# Tuning a nanobody against a response regulator

Our starting design is a nanobody modelled against a two-component response regulator from Sandaracinus amylolyticus. Every structure and outcome here is a computer prediction, with no assay behind it.

Target sequence: MARLLVAEDYDDFRELLADYLRARGHDVIEARNGAEAVEAARLEHPDAIVMDLMMPVRDGASATRELKSSSATRGIPVVAVTAAAPRGVPAQEICPGCDALVAKPVDFGTLLGTLASLLRS

Starting nanobody: QVQLVESGGGVVQTGDSLMLSCTVSGHTSGIQVYGWFRQTPRKQREFVAAIFAKDDETIYGNSVKGRFTVSRDNAKNMVYLRMNSLKPEDTAVYFCAVLTPEYGGGGLVGDEFYWGQGTQVTVSS

Structure prediction before any mutation:
């Protein structure tokens, strides 16, 4: 049971993912862009963030950089979601500050397992 | 590439049941999720229910949980939504959708929903 922030601009996909996570007992806060994600992280104090890197208004890499620059939010694990995740490339090379990567197309089980791993630490 | 055709919509009264059907045809290999969404004129499209191709796990939006059931017939490439205890707030255009890998010129690029034309459900008070 955790409080998760899901930042994704594709509304139908975000809602599906959010309800998938809720069905597994999580509380889910939704954000439609990087600016909403930063604001929600500051106000709601999520235990982890699922951050799509490609979003309008403010992208996920920029949002992650801001979150990791502040003592209030830098401790929140960030799982980046991206279509451009070459195999074997560390998260820090694709998204500096991100704690893990999940490649698109999203395997929901892999995402859930990645979140569980990060939440245990 | 994928074709989706919904049927079964109509006008019903509060408390009634209705079953929607969706025929899925064309390039159906690789579909990850079969889903139902709905939309009213005043709101963004809302998730209703989904069934996962891999293991037939189902998930539901909060507003329909306990009242609606999604199911599949793999042999017929059909997806169903049984709607029980209908309320006026269930009035919407219901869309069948599938989530599938999207391919570009250079290969796999992500996930994409493909949509039917929608079927109207109207619940009278």
């Amino acid at each position: 049971m955790a409080r998760l922030l899901v930042a994704e601009d594709y509304d139908d996909f975000r809602e599906l993912l959010a309800d998938y996570l809720r069905a597994r007992g999580h509380d889910v806060i939704e954000a439609r862009n990087g600016a909403e994600a930063v604001e929600a992280a500051r106000l709601e104090h999520p235990d982890a963030i699922v951050m799509d890197l490609m979003m309008p208004v403010r992208d996920g890499a920029s949002a992650t950089r801001e979150l990791k620059s502040s003592s209030a939010t830098r401790g929140i694990p960030v799982v980046a979601v991206t279509a451009a995740a070459p195999r074997g490339v560390p998260a820090q090379e694709i998204c500096p500050g991100c704690d893990a990567l999940v490649a698109k197309p999203v395997d929901f089980g892999t995402l859930l397992g990645t979140l569980a791993s990060l939440l245990r630490s | 590439q994928v074709q989706l055709v919904e049927s079964g919509g109509g006008v019903v009264q509060t408390g009634d049941s209705l079953m929607l059907s969706c025929t899925v045809s064309g390039h159906t290999s690789g579909i990850q999720v079969y889903g139902w969404f709905r939309q009213t004129p005043r709101k963004q499209r809302e998730f209703v229910a989904a069934i996962f191709a891999k293991d037939d796990e189902t998930i539901y939006g909060n507003s329909v949980k306990g009242r609606f059931t999604v199911s599949r017939d793999n042999a017929k490439n059909m997806v169903y939504l049984r709607m029980n205890s209908l309320k006026p707030e269930d009035t919407a255009v219901y869309f069948c959708a599938v989530l599938t890998p999207e391919y570009g010129g250079g290969g796999l690029v992500g996930d994409e929903f493909y949509w039917g034309q929608g079927t109207q459900v109207t619940v009278s008070s």

Positions run sequentially along each chain, without antibody numbering. The nanobody lies across a target helix: framework residues F37, R45 and W115 surround the target's D12, while F47 covers its E15, L16 and D19. CDR2 sits by the target's Y20 and R24, and CDR3 reaches from its Y10 and F13 to the loop around its P105.

Each round makes swaps in the nanobody and compares the result with the template, the best design so far.

## Round 1: A50I, L108Y, D111R

This trio underperforms the template in silico by a wide margin, leaving no reliable pose. Nanobody A50 only grazes the target's L16, L108 rests on its P105, and D111 hydrogen-bonds to its V106 backbone. Arginine may be unable to keep that bond, but any of the swaps could be responsible.

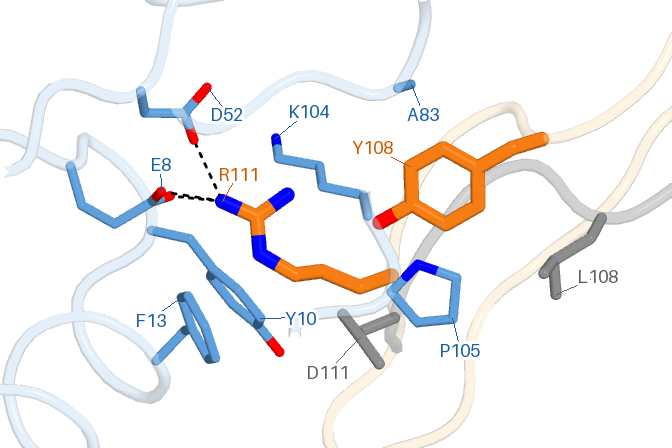
D111R and L108Y near the target's Y10, F13 and P105, with old side chains gray, new ones orange and target residues blue. In every panel, a dashed line is a polar contact in that particular model; only those that persist from model to model count as bonds in the text.

## Round 2: F52Y

F52Y badly underperforms in silico, and the model cannot place the nanobody with confidence. In the template, this CDR2 ring lies against the target's Y20 and F108. Tyrosine adds only a hydroxyl, suggesting that this greasy spot lacks room or a partner for a polar tip.

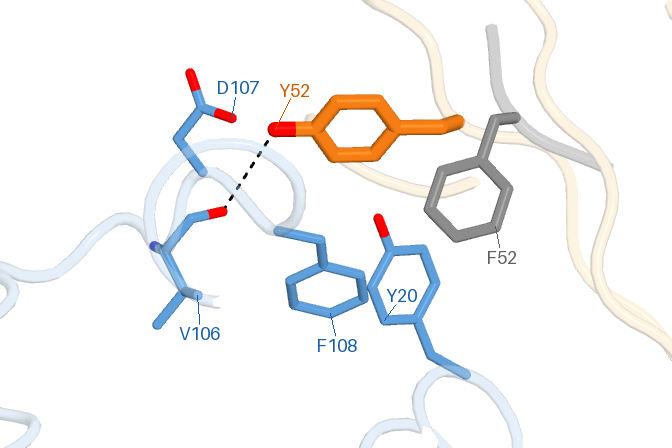
F52Y beside the target's Y20 and F108.

## Round 3: I59N, L99F, F113Y

In silico, the combination underperforms heavily, with no trustworthy pose. Nanobody I59 normally touches the target's Y20, L99 its F13, and F113 its Y10, D12, F13 and L16. Extra polarity or bulk could disturb these largely hydrophobic contacts.

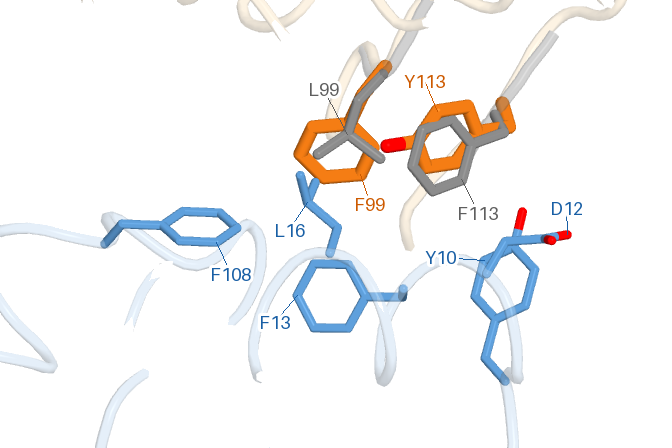
F113Y and L99F, overlaid on the earlier pose, near the target's Y10, F13 and L16.

## Round 4: E57F

E57F outperforms the template in silico and is carried forward. The CDR2 glutamate's salt bridge with the target's R24 gives way to a ring lying against Y20, A23 and R24, and nanobody I59 gains contact with the target's D19. Covering this helix surface is apparently worth more than an exposed charge pair.

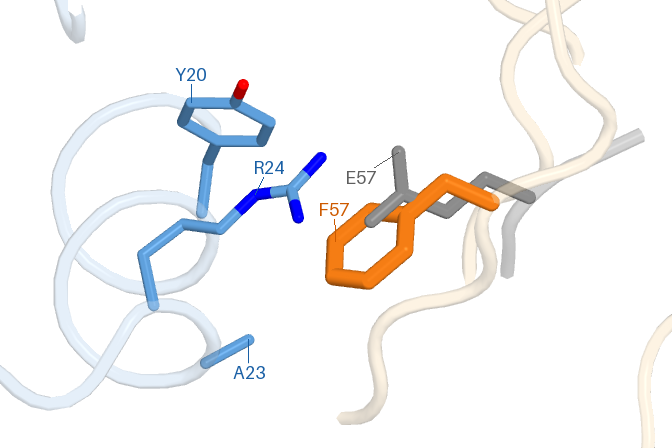
E57F with the target's Y20, A23 and R24.

## Round 5: F52Y, D111G, F113L

These swaps underperform sharply in silico and yield no dependable pose. F52Y was already damaging alone. That leaves us unable to judge the removal of nanobody D111's side chain from the target's V106, or of F113's ring from its Y10 and F13.

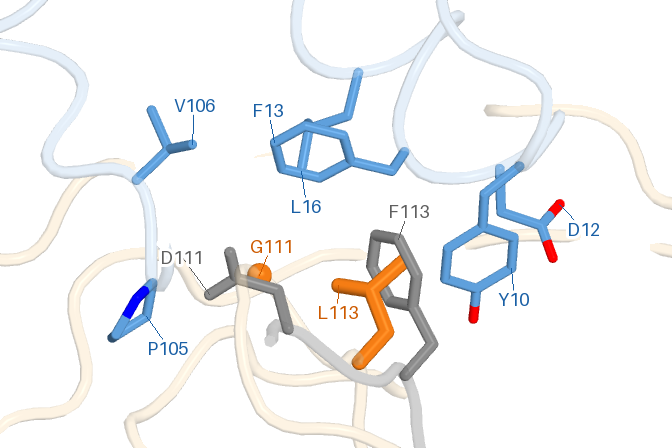
F113L and D111G near the target's Y10, F13 and V106.

## Round 6: F57V, V109Y, D111I

The variant underperforms in silico by a long way, its placement uncertain. Valine offers the target's Y20 less surface than nanobody F57 does, and isoleucine cannot make D111's side-chain hydrogen bond. Tyrosine also adds bulk where V109 merely brushes the target's A83 and K104.

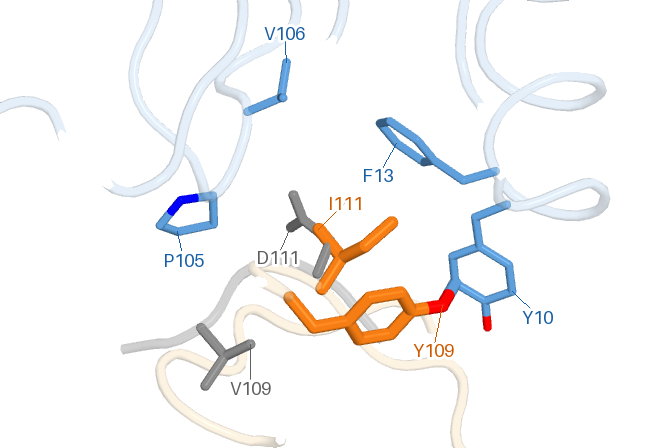
D111I and V109Y near the target's F13, P105 and V106.

## Round 7: F52G, L99F, F113G

Here the design greatly underperforms in silico, without a credible pose. The glycines strip away the rings facing the target's Y20 and F13, plausibly leaving hollows. Meanwhile, L99F enlarges a side chain already touching the target's F13 and F108.

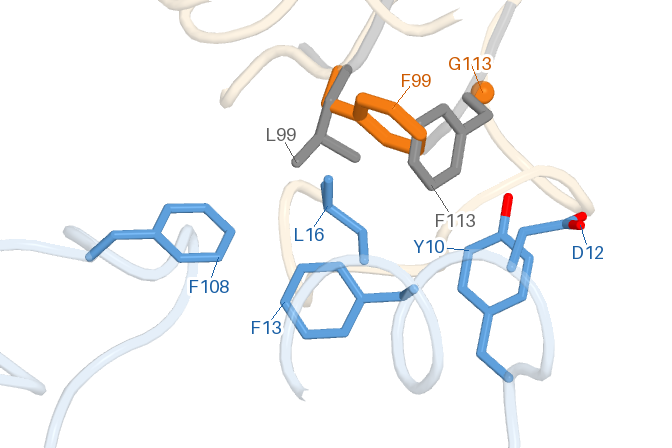
F113G and L99F, superposed on the earlier pose, by the target's F13, L16 and F108.

## Round 8: V109G, G110K

The pair outperforms in silico and becomes the template. Both CDR3 positions only skim the target near K104, before and after. The gains lie elsewhere: nanobody Q32 hydrogen-bonds to the target's V106 backbone, Y103 meets its P105, and L108 meets its A83. Moving the flexible glycine along may let the loop settle differently.

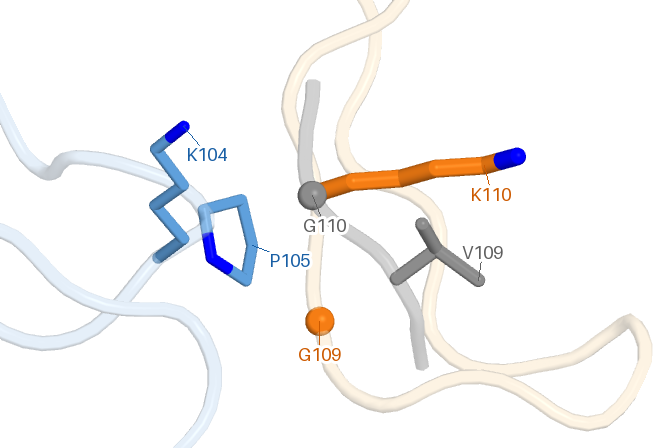
V109G and G110K beside the target's K104 and P105.

## Round 9: D55S, I59L, D111Y

A large drop follows: the set underperforms in silico and finds no convincing pose. Nanobody D55 hardly reaches the target's R24, but I59 spans its L16, D19, Y20 and A23, and D111 holds its V106 backbone. Reshaping either well-connected residue is a plausible cause.

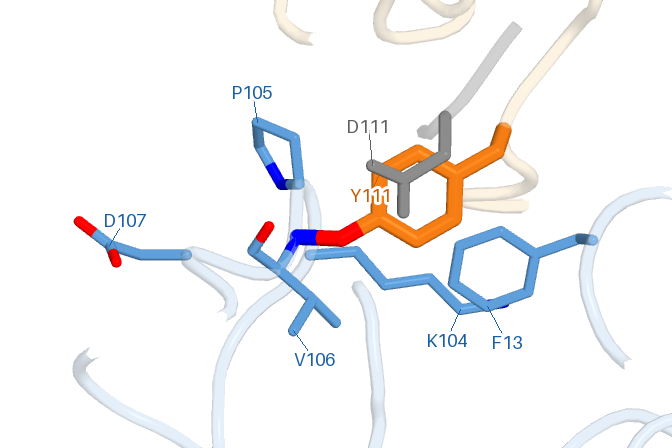
D111Y among the target's F13, P105 and V106.

## Round 10: V33P, L108F

Together these underperform the template in silico. CDR1 position 33 trades the target's L16 for its F108, while the new CDR3 phenylalanine loses leucine's hold on the target's A83 and A84. Nanobody D55 gains a salt bridge with the target's R24, but Q32 loses its hydrogen bond and L99 shifts off the target's F13 and F108. Proline may be distorting CDR1.

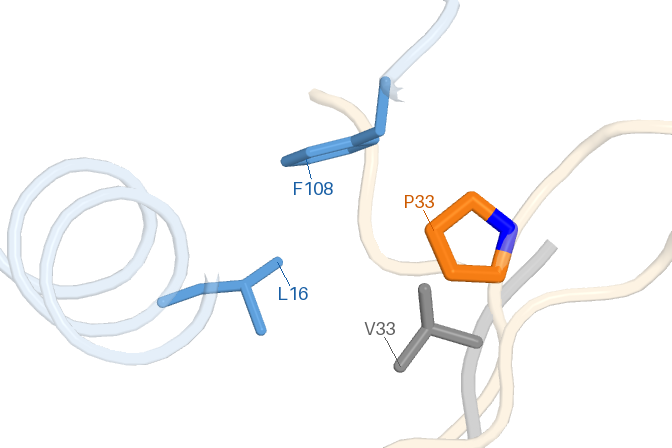
V33P with the target's L16 and F108.

## Round 11: F52S, Y103M, F113I

In silico this variant underperforms severely, and no pose is reliable. It removes the nanobody rings lying against the target's Y20, P105 and F13, respectively. The lost surface probably matters, though we cannot apportion the damage.

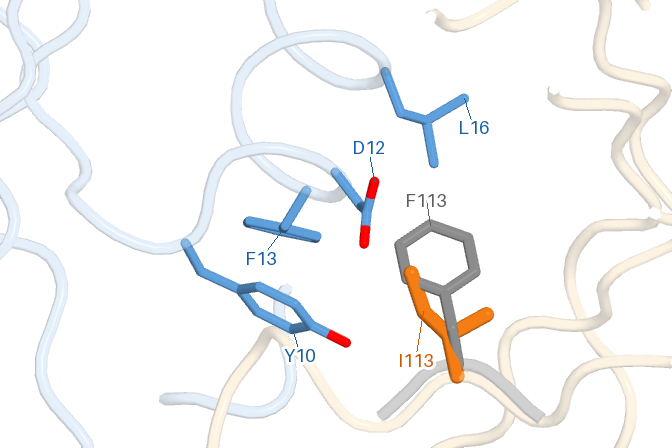
F113I, placed on the earlier pose, near the target's Y10, F13 and L16.

## Round 12: F57L, Y103D, F113M

The result underperforms in silico by a large margin, with no well-defined pose. Aliphatic chains replace rings at the target's Y20 and F13, and a charge replaces the ring at its nonpolar P105. Each could loosen the fit.

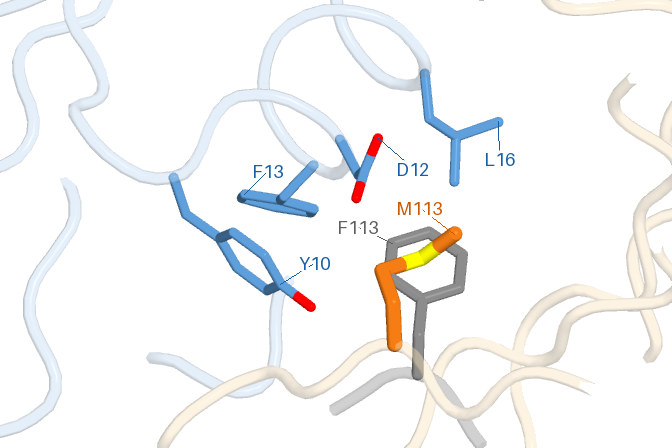
F113M near the target's Y10, D12, F13 and L16.

## Round 13: F57Y

Tyrosine underperforms phenylalanine in silico. The ring still meets the target's Y20 and R24 but loses A23. Perhaps the hydroxyl nudges it away from that small hydrophobic side chain.

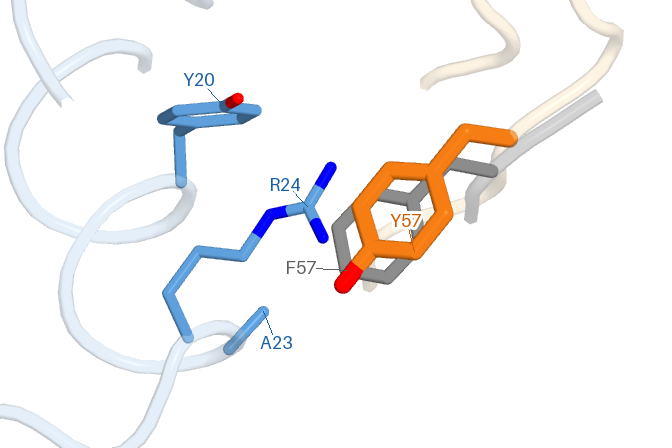
F57Y against the target's Y20, A23 and R24.

## Round 14: F57L, I59L, L108I

Although all three stay hydrophobic, they underperform in silico. Nanobody position 57 loses the target's A23 and R24, position 59 loses its L16 and A23, and position 108 loses its A84. Shape seems to matter as well as greasiness.

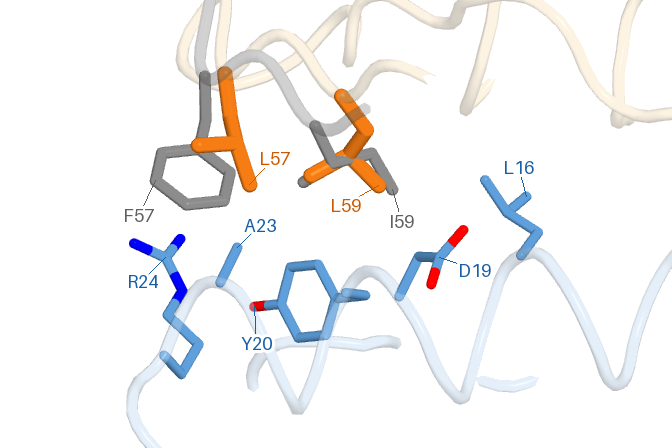
I59L and F57L along the target's L16, D19, Y20, A23 and R24.

## Round 15: P101K, E102I, L108Y

This CDR3 set outperforms in silico, giving a new template. Nanobody K101 keeps proline's contact with the target's P105 and adds a salt bridge to its D107. Position 102 remains peripheral, and nanobody Y108 keeps the target's A83 but not A84. New hydrogen bonds link nanobody Q32 and G109 to the backbone of the target's F108 and A83, respectively. The charge pair is an appealing explanation, but it is not isolated.

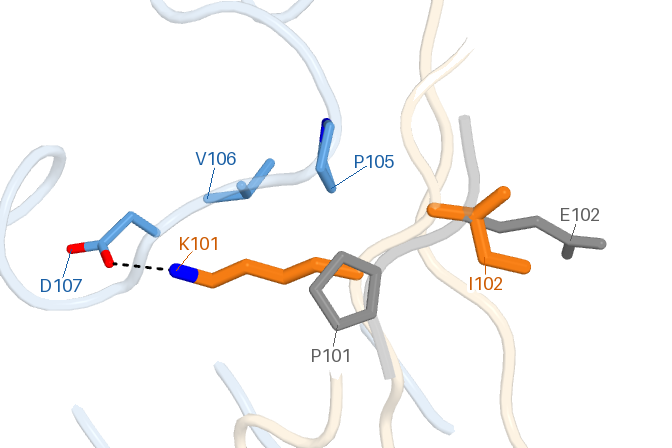
P101K and E102I by the target's P105 and D107.

## Round 16: Q32T, K101P, K110G

Against that template, the trio underperforms steeply in silico. The shorter threonine loses Q32's hydrogen bonds to the target's V106 and F108, proline gives up the bridge to its D107, and position 110 drifts out of contact. Nanobody K54 pairs with the target's D107 instead, but G109 loses its backbone bond. The target's loop appears less well anchored.

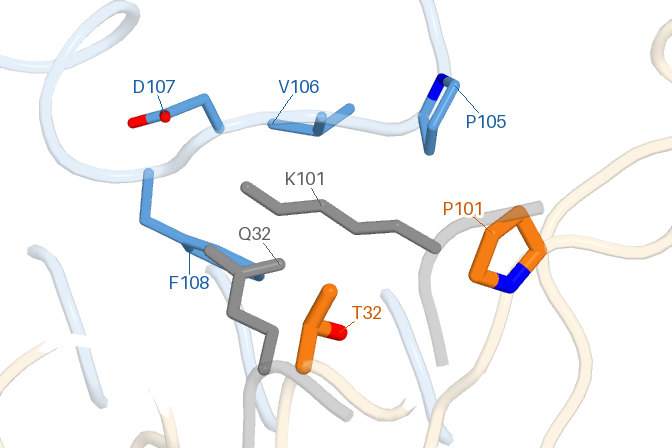
K101P and Q32T near the target's V106, D107 and F108.

## Round 17: G30S, F52M, G104L

These swaps outperform the template in silico and are kept. Nanobody positions 30 and 104 make no lasting target contact either way, while M52 retains the target's Y20 and F108. Flexible, nonpolar methionine may fit where tyrosine does not, though credit is shared. Some contacts fade, including nanobody I59's with the target's A23, but D55 bridges to its R24, L99 reaches its L16, and G107 bonds with its A85, backbone to backbone.

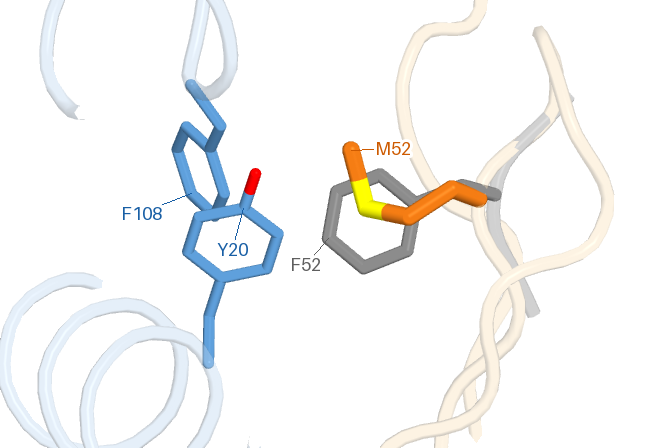
F52M with the target's Y20 and F108.

## What this target wants

The best design is round 17's, carrying the swaps from rounds 4, 8, 15 and 17. It far outperforms the start in silico, with a confidently predicted interface.

Final nanobody: QVQLVESGGGVVQTGDSLMLSCTVSGHTSSIQVYGWFRQTPRKQREFVAAIMAKDDFTIYGNSVKGRFTVSRDNAKNMVYLRMNSLKPEDTAVYFCAVLTKIYLGGGYGKDEFYWGQGTQVTVSS

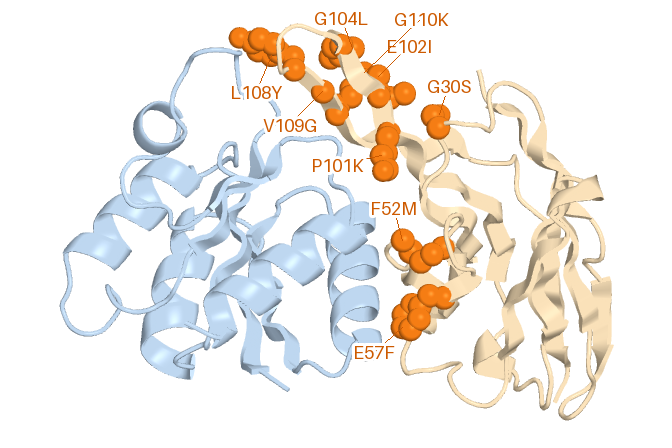
The final complex, target pale blue and nanobody pale orange, with side chains changed from the start as orange spheres.

The predictions favor hydrophobic cover along the target's helix, from F13 to A23. On the nanobody, that means phenylalanine at 57, methionine or phenylalanine at 52, and retaining I59, L99 and F113. The framework contacts around the target's D12 persist but were never varied.

Along the target's loops, the favored designs use polar anchors: nanobody Q32 and D111 bond to the backbone around the target's V106, K101 pairs with its D107, and glycines 107 and 109 bond to its A85 and A83.

The clearest thing to avoid is tyrosine at nanobody position 52 or 57, since each underperforms as a lone swap. Every variant replacing D111 or F113 also does far worse in silico, but always alongside other swaps, so keeping them is prudent rather than proven.